# A nanobody at the surface of Rickettsia RC0754

The nanobody covers a patch of helices and loops on the UPF0246 protein RC0754 from Rickettsia, where asparagines and charged side chains mingle with hydrophobic ones. All structures and binding effects described here are computed rather than measured, and they may be mistaken.

Target sequence: MLAIISSAKTLNFEKLAPKTELTIPMFLTLTNKLLSTLQSYSENQLSKIMNISAKLALINKERFKDFDNQESKAAIFTYAGDVFNNIHIEKLTNHALNFLQSHLLIISGLYGVLKPLDTIKPYRLEMATKLNEINLTNFWQDEVTNYINKILAKQENKYLLNLASQEYSSVINPNKLKYQLVNVHFKENRNGKLSRIGINAKKARGAMVKVIANNLIDSPELLKNFSYLGYAFSTKHSSDNELVFIKS

Starting nanobody: QVQLVESGGGPVEAGGSLRLSCAASGRTVSRYLMAWFRQAPGKEREFLSVLAWRGTTLSIADSVKGRFTMSRDPAKITVYLQMNGLKPEDTAVYYCAAMRLVFRPGSYSPENVADWGQGTQVTVSS

Predicted complex (target, then binder):
Amino acid sequence: MLAIISSAKTLNFEKLAPKTELTIPMFLTLTNKLLSTLQSYSENQLSKIMNISAKLALINKERFKDFDNQESKAAIFTYAGDVFNNIHIEKLTNHALNFLQSHLLIISGLYGVLKPLDTIKPYRLEMATKLNEINLTNFWQDEVTNYINKILAKQENKYLLNLASQEYSSVINPNKLKYQLVNVHFKENRNGKLSRIGINAKKARGAMVKVIANNLIDSPELLKNFSYLGYAFSTKHSSDNELVFIKS
Amino acid sequence: QVQLVESGGGPVEAGGSLRLSCAASGRTVSRYLMAWFRQAPGKEREFLSVLAWRGTTLSIADSVKGRFTMSRDPAKITVYLQMNGLKPEDTAVYYCAAMRLVFRPGSYSPENVADWGQGTQVTVSS
């Protein structure tokens, strides 16, 4: 089973890197193509394209200008925010971390797809960002989908577990994916209506990655016993392709 | 609900070996990790071992490490506990258990058990 999660906007390079073998992102040639476009923008153009402050635009202008000279760190130790903070990556054993290296991918607007221990440099580029002539979803769709197919072809249990947001999971081409996609939903009962509460769903996604790592989970069936922050599996609302967890 | 049936217990001499079996059945059996616990006279239930679904030992208690080995039949929902170098201190009721998922490595307690077997008595004589 291979899980996917979204990258985060926030990066923290202050975490200690593990003393384990680091890997290189698969699609650096395509990443460099996007970097050439990003490097051509002024601060004002970056601010408009990314919908960010002038201060953040300046920071990212300098990041892209000096990209090759920036220090790099392992992706899963560098991304911050509610998903990544709830993985508690610093508390995983080396065995659990190595399991994620072969069973987890991080979807990125700049890198396409990352293994947990792939080294990344400082950047900001969300998948929904429109570069002039480039739609990032279309740019990445075939390469990322084909890469996922190659990984899953070698796994015993050939499931793609979707823990990513719709923005990032949209890179998966449903017509080219060769294996079963299993979507995970975290919903809350609000006045008899099921709704998604974004911050709570992100925390639950991170906790599910932690549970996958700590229990070496390679099957969607084992996840039906997942329970976190009052979320529990709902057989009634679920199917073979849709795992629904409900908080009452 | 998961039904668990242990077998293979009985009397054994110190230094001897036993192999315990646990047959698991039920609609939801595939949703649980399989584990072994024991309860010595007048003591609390003690965690021994748990398997990852692929049959790799996920955790084993220090008290039995190197003497006890947990395994499973990939063709059957059956788990085994091979016990070697048995000591009088290993005298206990041995329980098969269906475990809930853990959020921390090495955090295995009776409170994380969804279903217990009936237990099988192991008695080690000196």

Residues are numbered sequentially along each chain, without an antibody numbering scheme. The binder's CDR1 loop lies against target residues E221 to N225, CDR2 reaches E156, L216 and D218, and CDR3 covers K210, V211, N214 and F226. All three loops meet the target's N215. Every mutation is in the binder, and each mutant is made from, and compared with, the best design so far.

## CDR2 and CDR1 near the acidic residues

R54G removes a CDR2 arginine that rests against the target's E156 and forms salt bridges with both E156 and D218. Predicted binding is much weaker, and the mutant has no reliable placement on the target. Glycine offers these carboxylates no side chain to pair with and also makes a loop more flexible; either could matter.

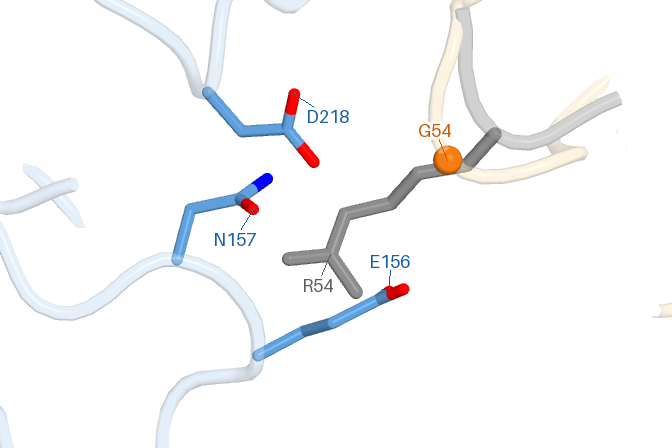
R54G near target E156, N157 and D218, with the old side chain gray, the new one orange and target residues blue. Each close-up shows one of several predicted models, with close polar atoms joined by dashes; some don't hold up in repeat predictions, and the text doesn't count them.

L33Y changes a CDR1 leucine that sits against the target's N215 and L222. The predicted effect is strongly negative, with no dependable binding geometry. A plausible reading is that leucine's size and nonpolar shape suit this spot, whereas a rigid tyrosine ring is too bulky.

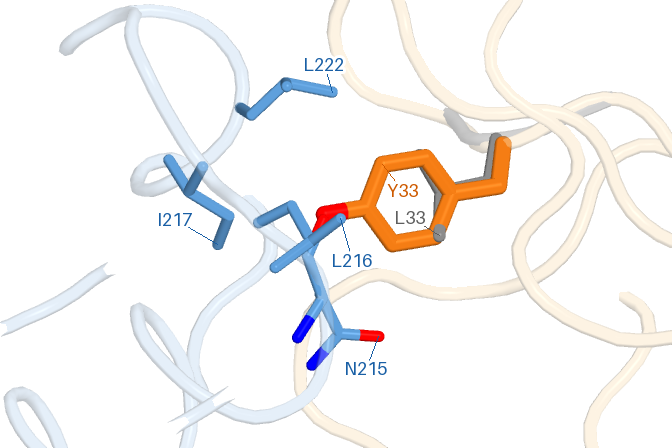
L33Y beside target N215, L216, I217 and L222.

## The outer contacts of CDR1 and CDR3

R31E and F103I come together. In CDR1, R31 forms a salt bridge with the target's E221, lies against the like-charged K224 and hydrogen-bonds to N225 through its backbone. In CDR3, F103 contacts target K210, V211, F226 and Y228, with a backbone hydrogen bond to N214. The pair comes out far behind in the prediction, and its position on the target is uncertain. Glutamate might repel E221 and isoleucine might cover less surface, but their effects cannot be separated.

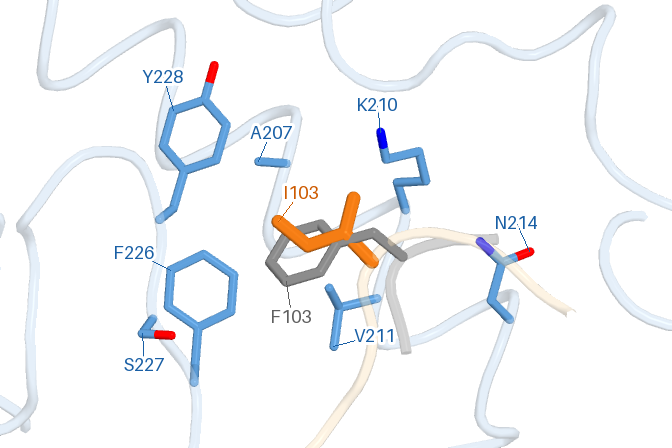
F103I among target K210, V211, N214, F226 and Y228.

Next in CDR3 are R104Q and P105S. The arginine only grazes the target's N214, while the proline rests on T93 and N214. Predicted affinity is essentially unchanged, and the mutations are not kept. Q104 still grazes N214, and S105 touches both of the proline's partners lightly, suggesting that neither original side chain is essential.

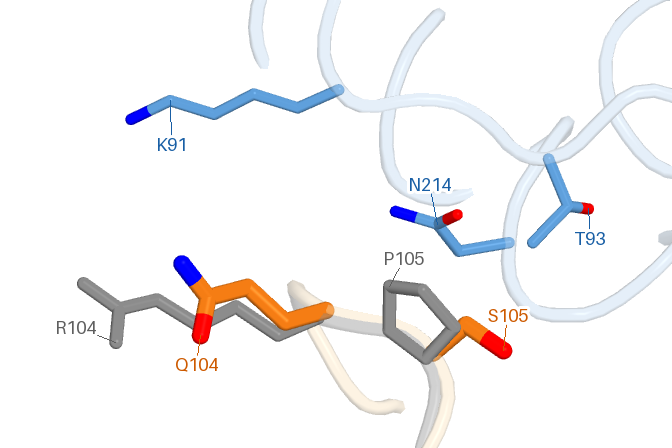
R104Q and P105S near target K91, T93 and N214.

V102Y with F103Y places two tyrosines side by side. V102 contributes a backbone hydrogen bond to the target's N215, next to the F103 ring on the V211 and F226 patch. This is predicted to be severely damaging, and no convincing complex emerges. A large ring at 102 could disturb the backbone pairing, though neither mutation is tested alone.

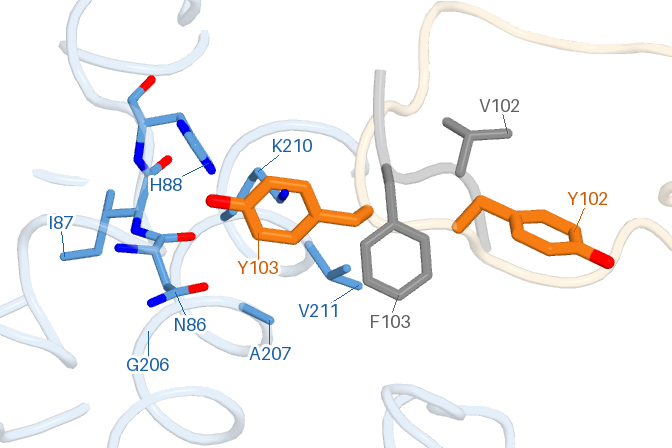
V102Y and F103Y with target N86, I87, H88, K210 and V211.

## Around L216 and L222

R31M and L33Y replace the arginine paired with the target's E221 and the leucine lying on N215 and L222. Predicted affinity is much lower, with no well-defined pose. L33Y alone has a similar effect, so this mutant says little about methionine at 31.

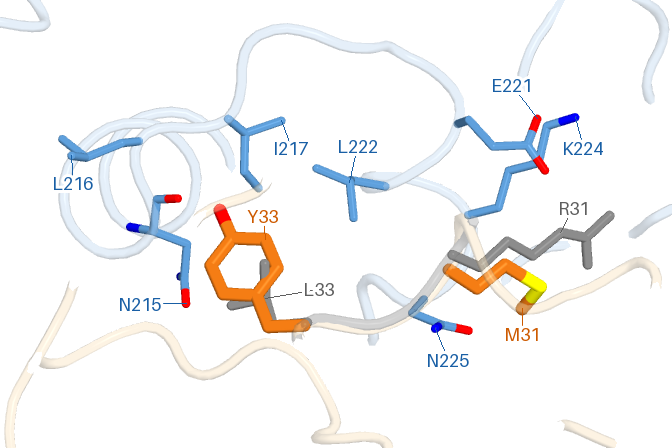
R31M and L33Y near target N215, E221, L222, K224 and N225.

A52P alters a CDR2 alanine in contact with the target's L216. The mutation is predicted to be tolerated, bringing no advantage, and is not carried forward. P52 just brushes target L222. The binder's R54 shifts its packing from E156 to N157, while L33 loses contact with N215 and W53 with L222. The interface seems able to absorb some rearrangement here.

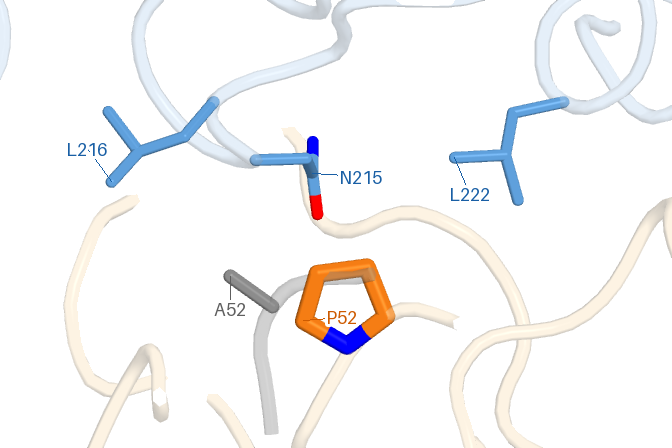
A52P beside target N215, L216 and L222.

R31K with Y32W keeps a positive charge where arginine meets the target's E221 and K224, and enlarges the ring that lies on N225. Predicted binding is far weaker, and the nanobody cannot be placed with confidence. Tryptophan may be too large, or lysine may sit poorly near K224. Even substitutions within a chemical family can be disruptive.

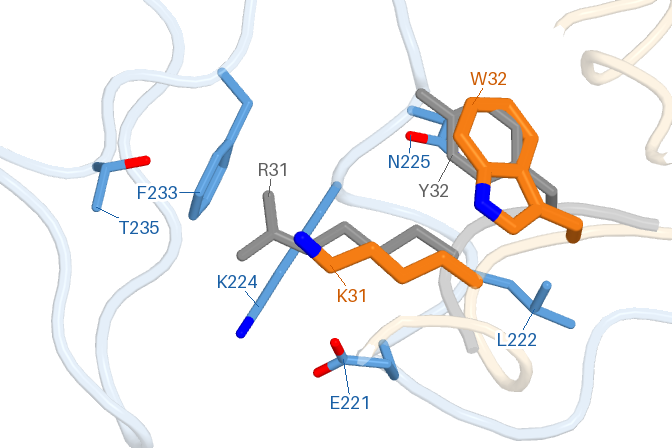
R31K and Y32W near target E221, L222, K224 and N225.

S30G and L33K change a serine that skims the target's E221 and L222, along with the leucine on N215 and L222. The mutant falls far behind in the prediction and lacks a trustworthy pose. Burying a charge against L222 would be costly, although the added flexibility of glycine could also contribute.

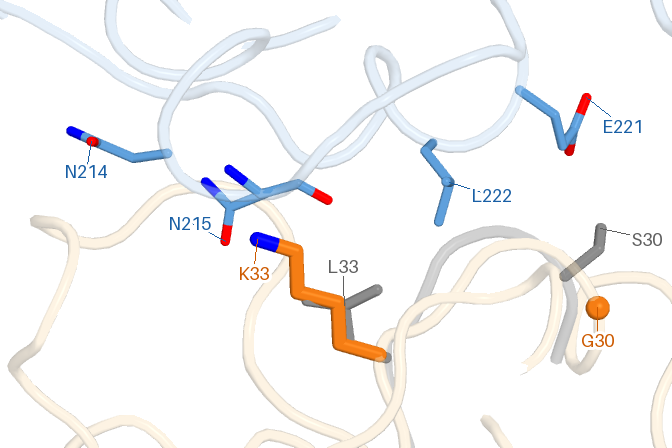
S30G and L33K near target N214, N215, E221 and L222.

L58V shortens a CDR2 leucine that rests on the target's N215 and L216. Predicted affinity is higher, and this becomes the best design so far. V58 itself makes no consistent target contact here. The binder's Y108 gains a hydrogen bond to N215, while A52 loses its contact with L216 and W53 with L222. The smaller side chain may let the nanobody settle differently, but the contacts do not fully explain the gain.

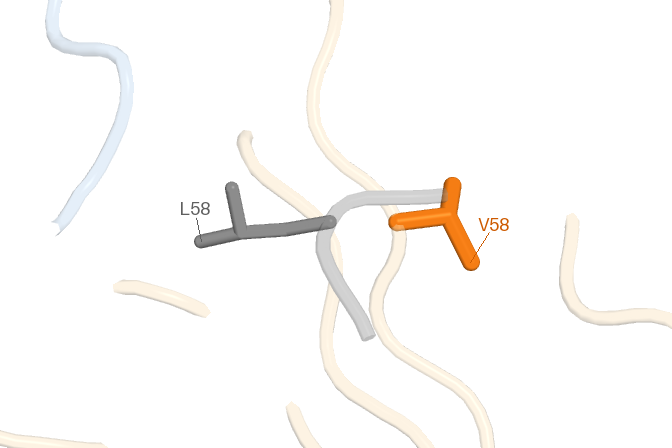
Close-up of the binder mutation L58V.

## CDR3 over V211 and F226

On the design carrying V58, F103E puts an acid in place of the ring that covers target K210, V211, F226 and Y228. The predicted effect is neutral, and phenylalanine stays. E103 gives up that packing but forms a salt bridge with K210 and keeps the backbone hydrogen bond to N214. The charge pair probably compensates for the lost ring.

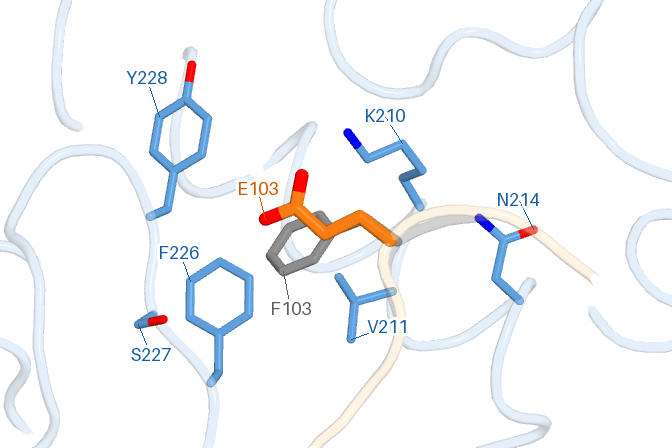
F103E among target K210, V211, N214, F226 and Y228.

F103I and P105F remove the same ring and introduce one in place of the proline lying on the target's T93 and N214. Predicted binding is weaker. I103 only skims target K210, V211, N214 and S227, and F105 just reaches N214. The binder's L101 gains contact with N225, but Y108 loses its hydrogen bond to N215. Neither new side chain appears to sit closely enough to replace what is lost.

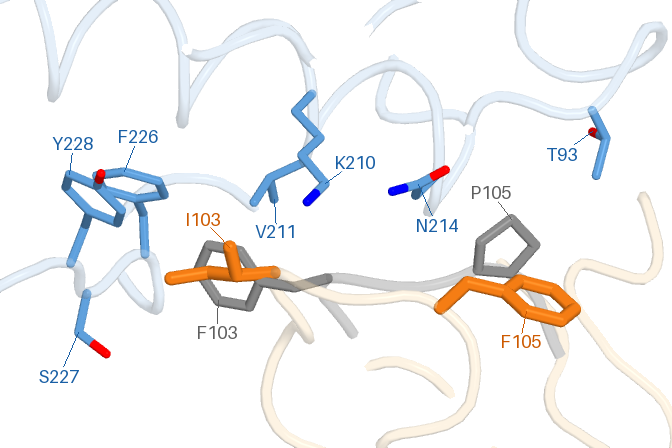
F103I and P105F near target T93, K210, V211, N214 and F226.

## From D218 to the neighboring helix

A52S and R54S introduce two serines into CDR2. In the best design so far, A52 has no lasting target contact, and R54 only brushes the target's N157 and D218. The pair is predicted to be advantageous, and both mutations are carried forward with V58. S54 hydrogen-bonds to D218 and S52 lightly touches L216, although the binder's S30 loses a hydrogen bond to E221. A short hydroxyl side chain may suit D218 better than a loosely engaged arginine, while supplying a bond that glycine's missing side chain cannot. The credit belongs to the pair, since neither serine is tested alone.

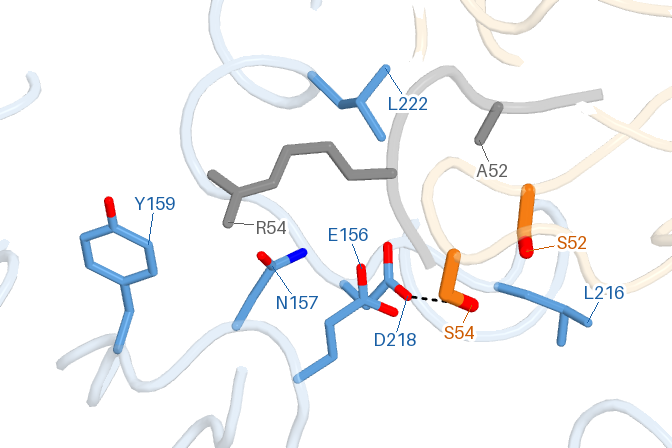
A52S and R54S near target E156, N157, L216 and D218.

L33N swaps the leucine on the target's N215 and L222 for a polar residue of similar size. Predicted affinity is far lower, and no credible binding arrangement is found. Taken with the tyrosine and lysine mutants, this suggests that the position needs nonpolar character as well as a suitable size.

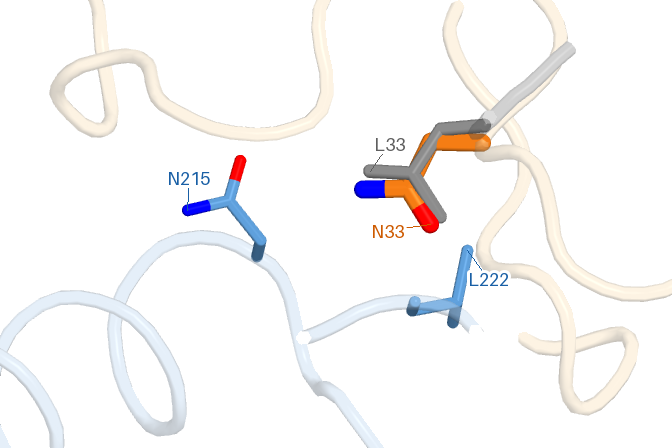
L33N beside target N215 and L222.

## CDR1 and CDR3 on either side of N225

S30H and F103I replace the serine at the edge of target E221 and L222 and the ring over V211 and F226. The predicted effect is negative. H30 makes the same glancing contacts as serine, while I103 keeps only the backbone hydrogen bond to N214. A salt bridge to the target's E156 passes from the binder's K76 to R72. Lost ring packing is a likely cause, as every mutant with I103 ranks lower, though each carries a second mutation.

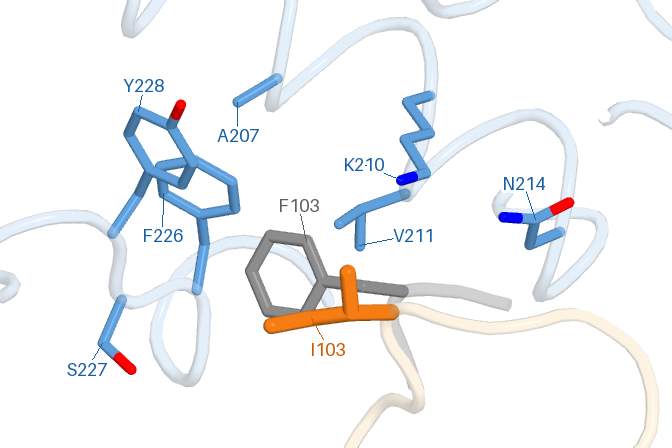
F103I among target K210, V211, N214, F226 and Y228.

R31T and F103Y change the arginine between the target's E221 and K224 and add a hydroxyl to the ring over V211 and F226. This mutant comes out ahead in the prediction, and both mutations are kept. T31 gives up the E221 salt bridge, but retains the K224 contact without a like charge and adds a second hydrogen bond to N225. Y103 rests on target V211, F226 and S227 and hydrogen-bonds to the S227 backbone, losing the contacts with K210, Y228 and N214.

Elsewhere in the binder, S30 settles on E221, W53 gains contacts with E156 and N157, and P105 leaves T93. Both new hydroxyls appear to find partners, so either mutation could be responsible. The result also suggests that V102Y was the difficulty in the double-tyrosine mutant, although the backgrounds differ.

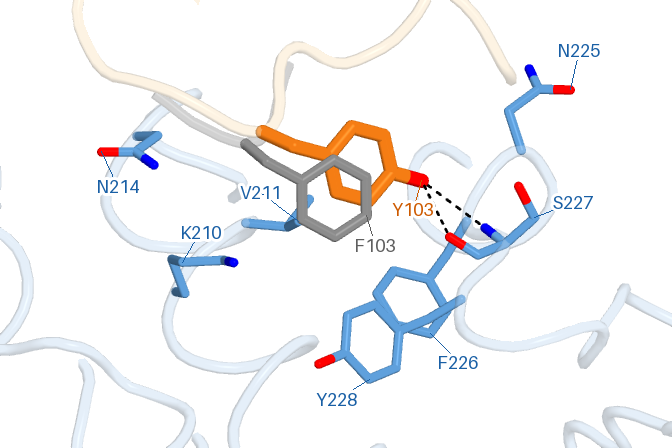
F103Y among target K210, V211, N214, F226 and S227.

## What this surface asks of a binder

The best design overall carries R31T, A52S, R54S, L58V and F103Y. Its predicted binding is much stronger than that of the starting nanobody, and its interface is modelled with confidence.

Final nanobody: QVQLVESGGGPVEAGGSLRLSCAASGRTVSTYLMAWFRQAPGKEREFLSVLSWSGTTVSIADSVKGRFTMSRDPAKITVYLQMNGLKPEDTAVYYCAAMRLVYRPGSYSPENVADWGQGTQVTVSS

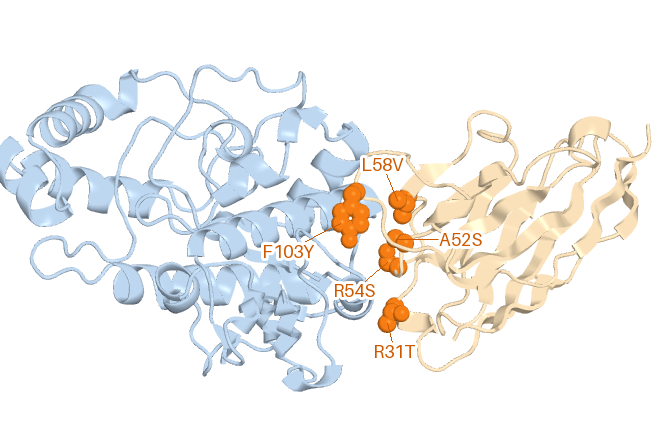
The final complex, with the target pale blue, the binder pale orange and side chains that differ from the start as orange spheres.

The predictions favor a binder that surrounds the target's N215. In the final model, binder residues L33, V58 and L101 lie against it, while Y108 and the V102 backbone hydrogen-bond to it. Leucine is the preferred residue at 33, where it also meets target L222. Valine is favored over leucine at 58, and in this model it contacts L216 as well. At 103, the predictions favor an aromatic ring over target V211 and F226, with tyrosine able to reach the S227 backbone; glutamate paired with K210 is a tolerated alternative.

Around this center, they favor small hydroxyl side chains: threonine at 31 for the target's N225 and serine at 54 for D218, each introduced with a partner mutation. The binder's Y32 and W53 add aromatic contacts at those same target residues, and the starting arginines at 31 and 54 appear replaceable. The predictions argue against bulky or polar residues at 33 and glycine at 54. On the less certain evidence of paired mutations, they also discourage isoleucine at 103 and larger side chains at 32 and 102.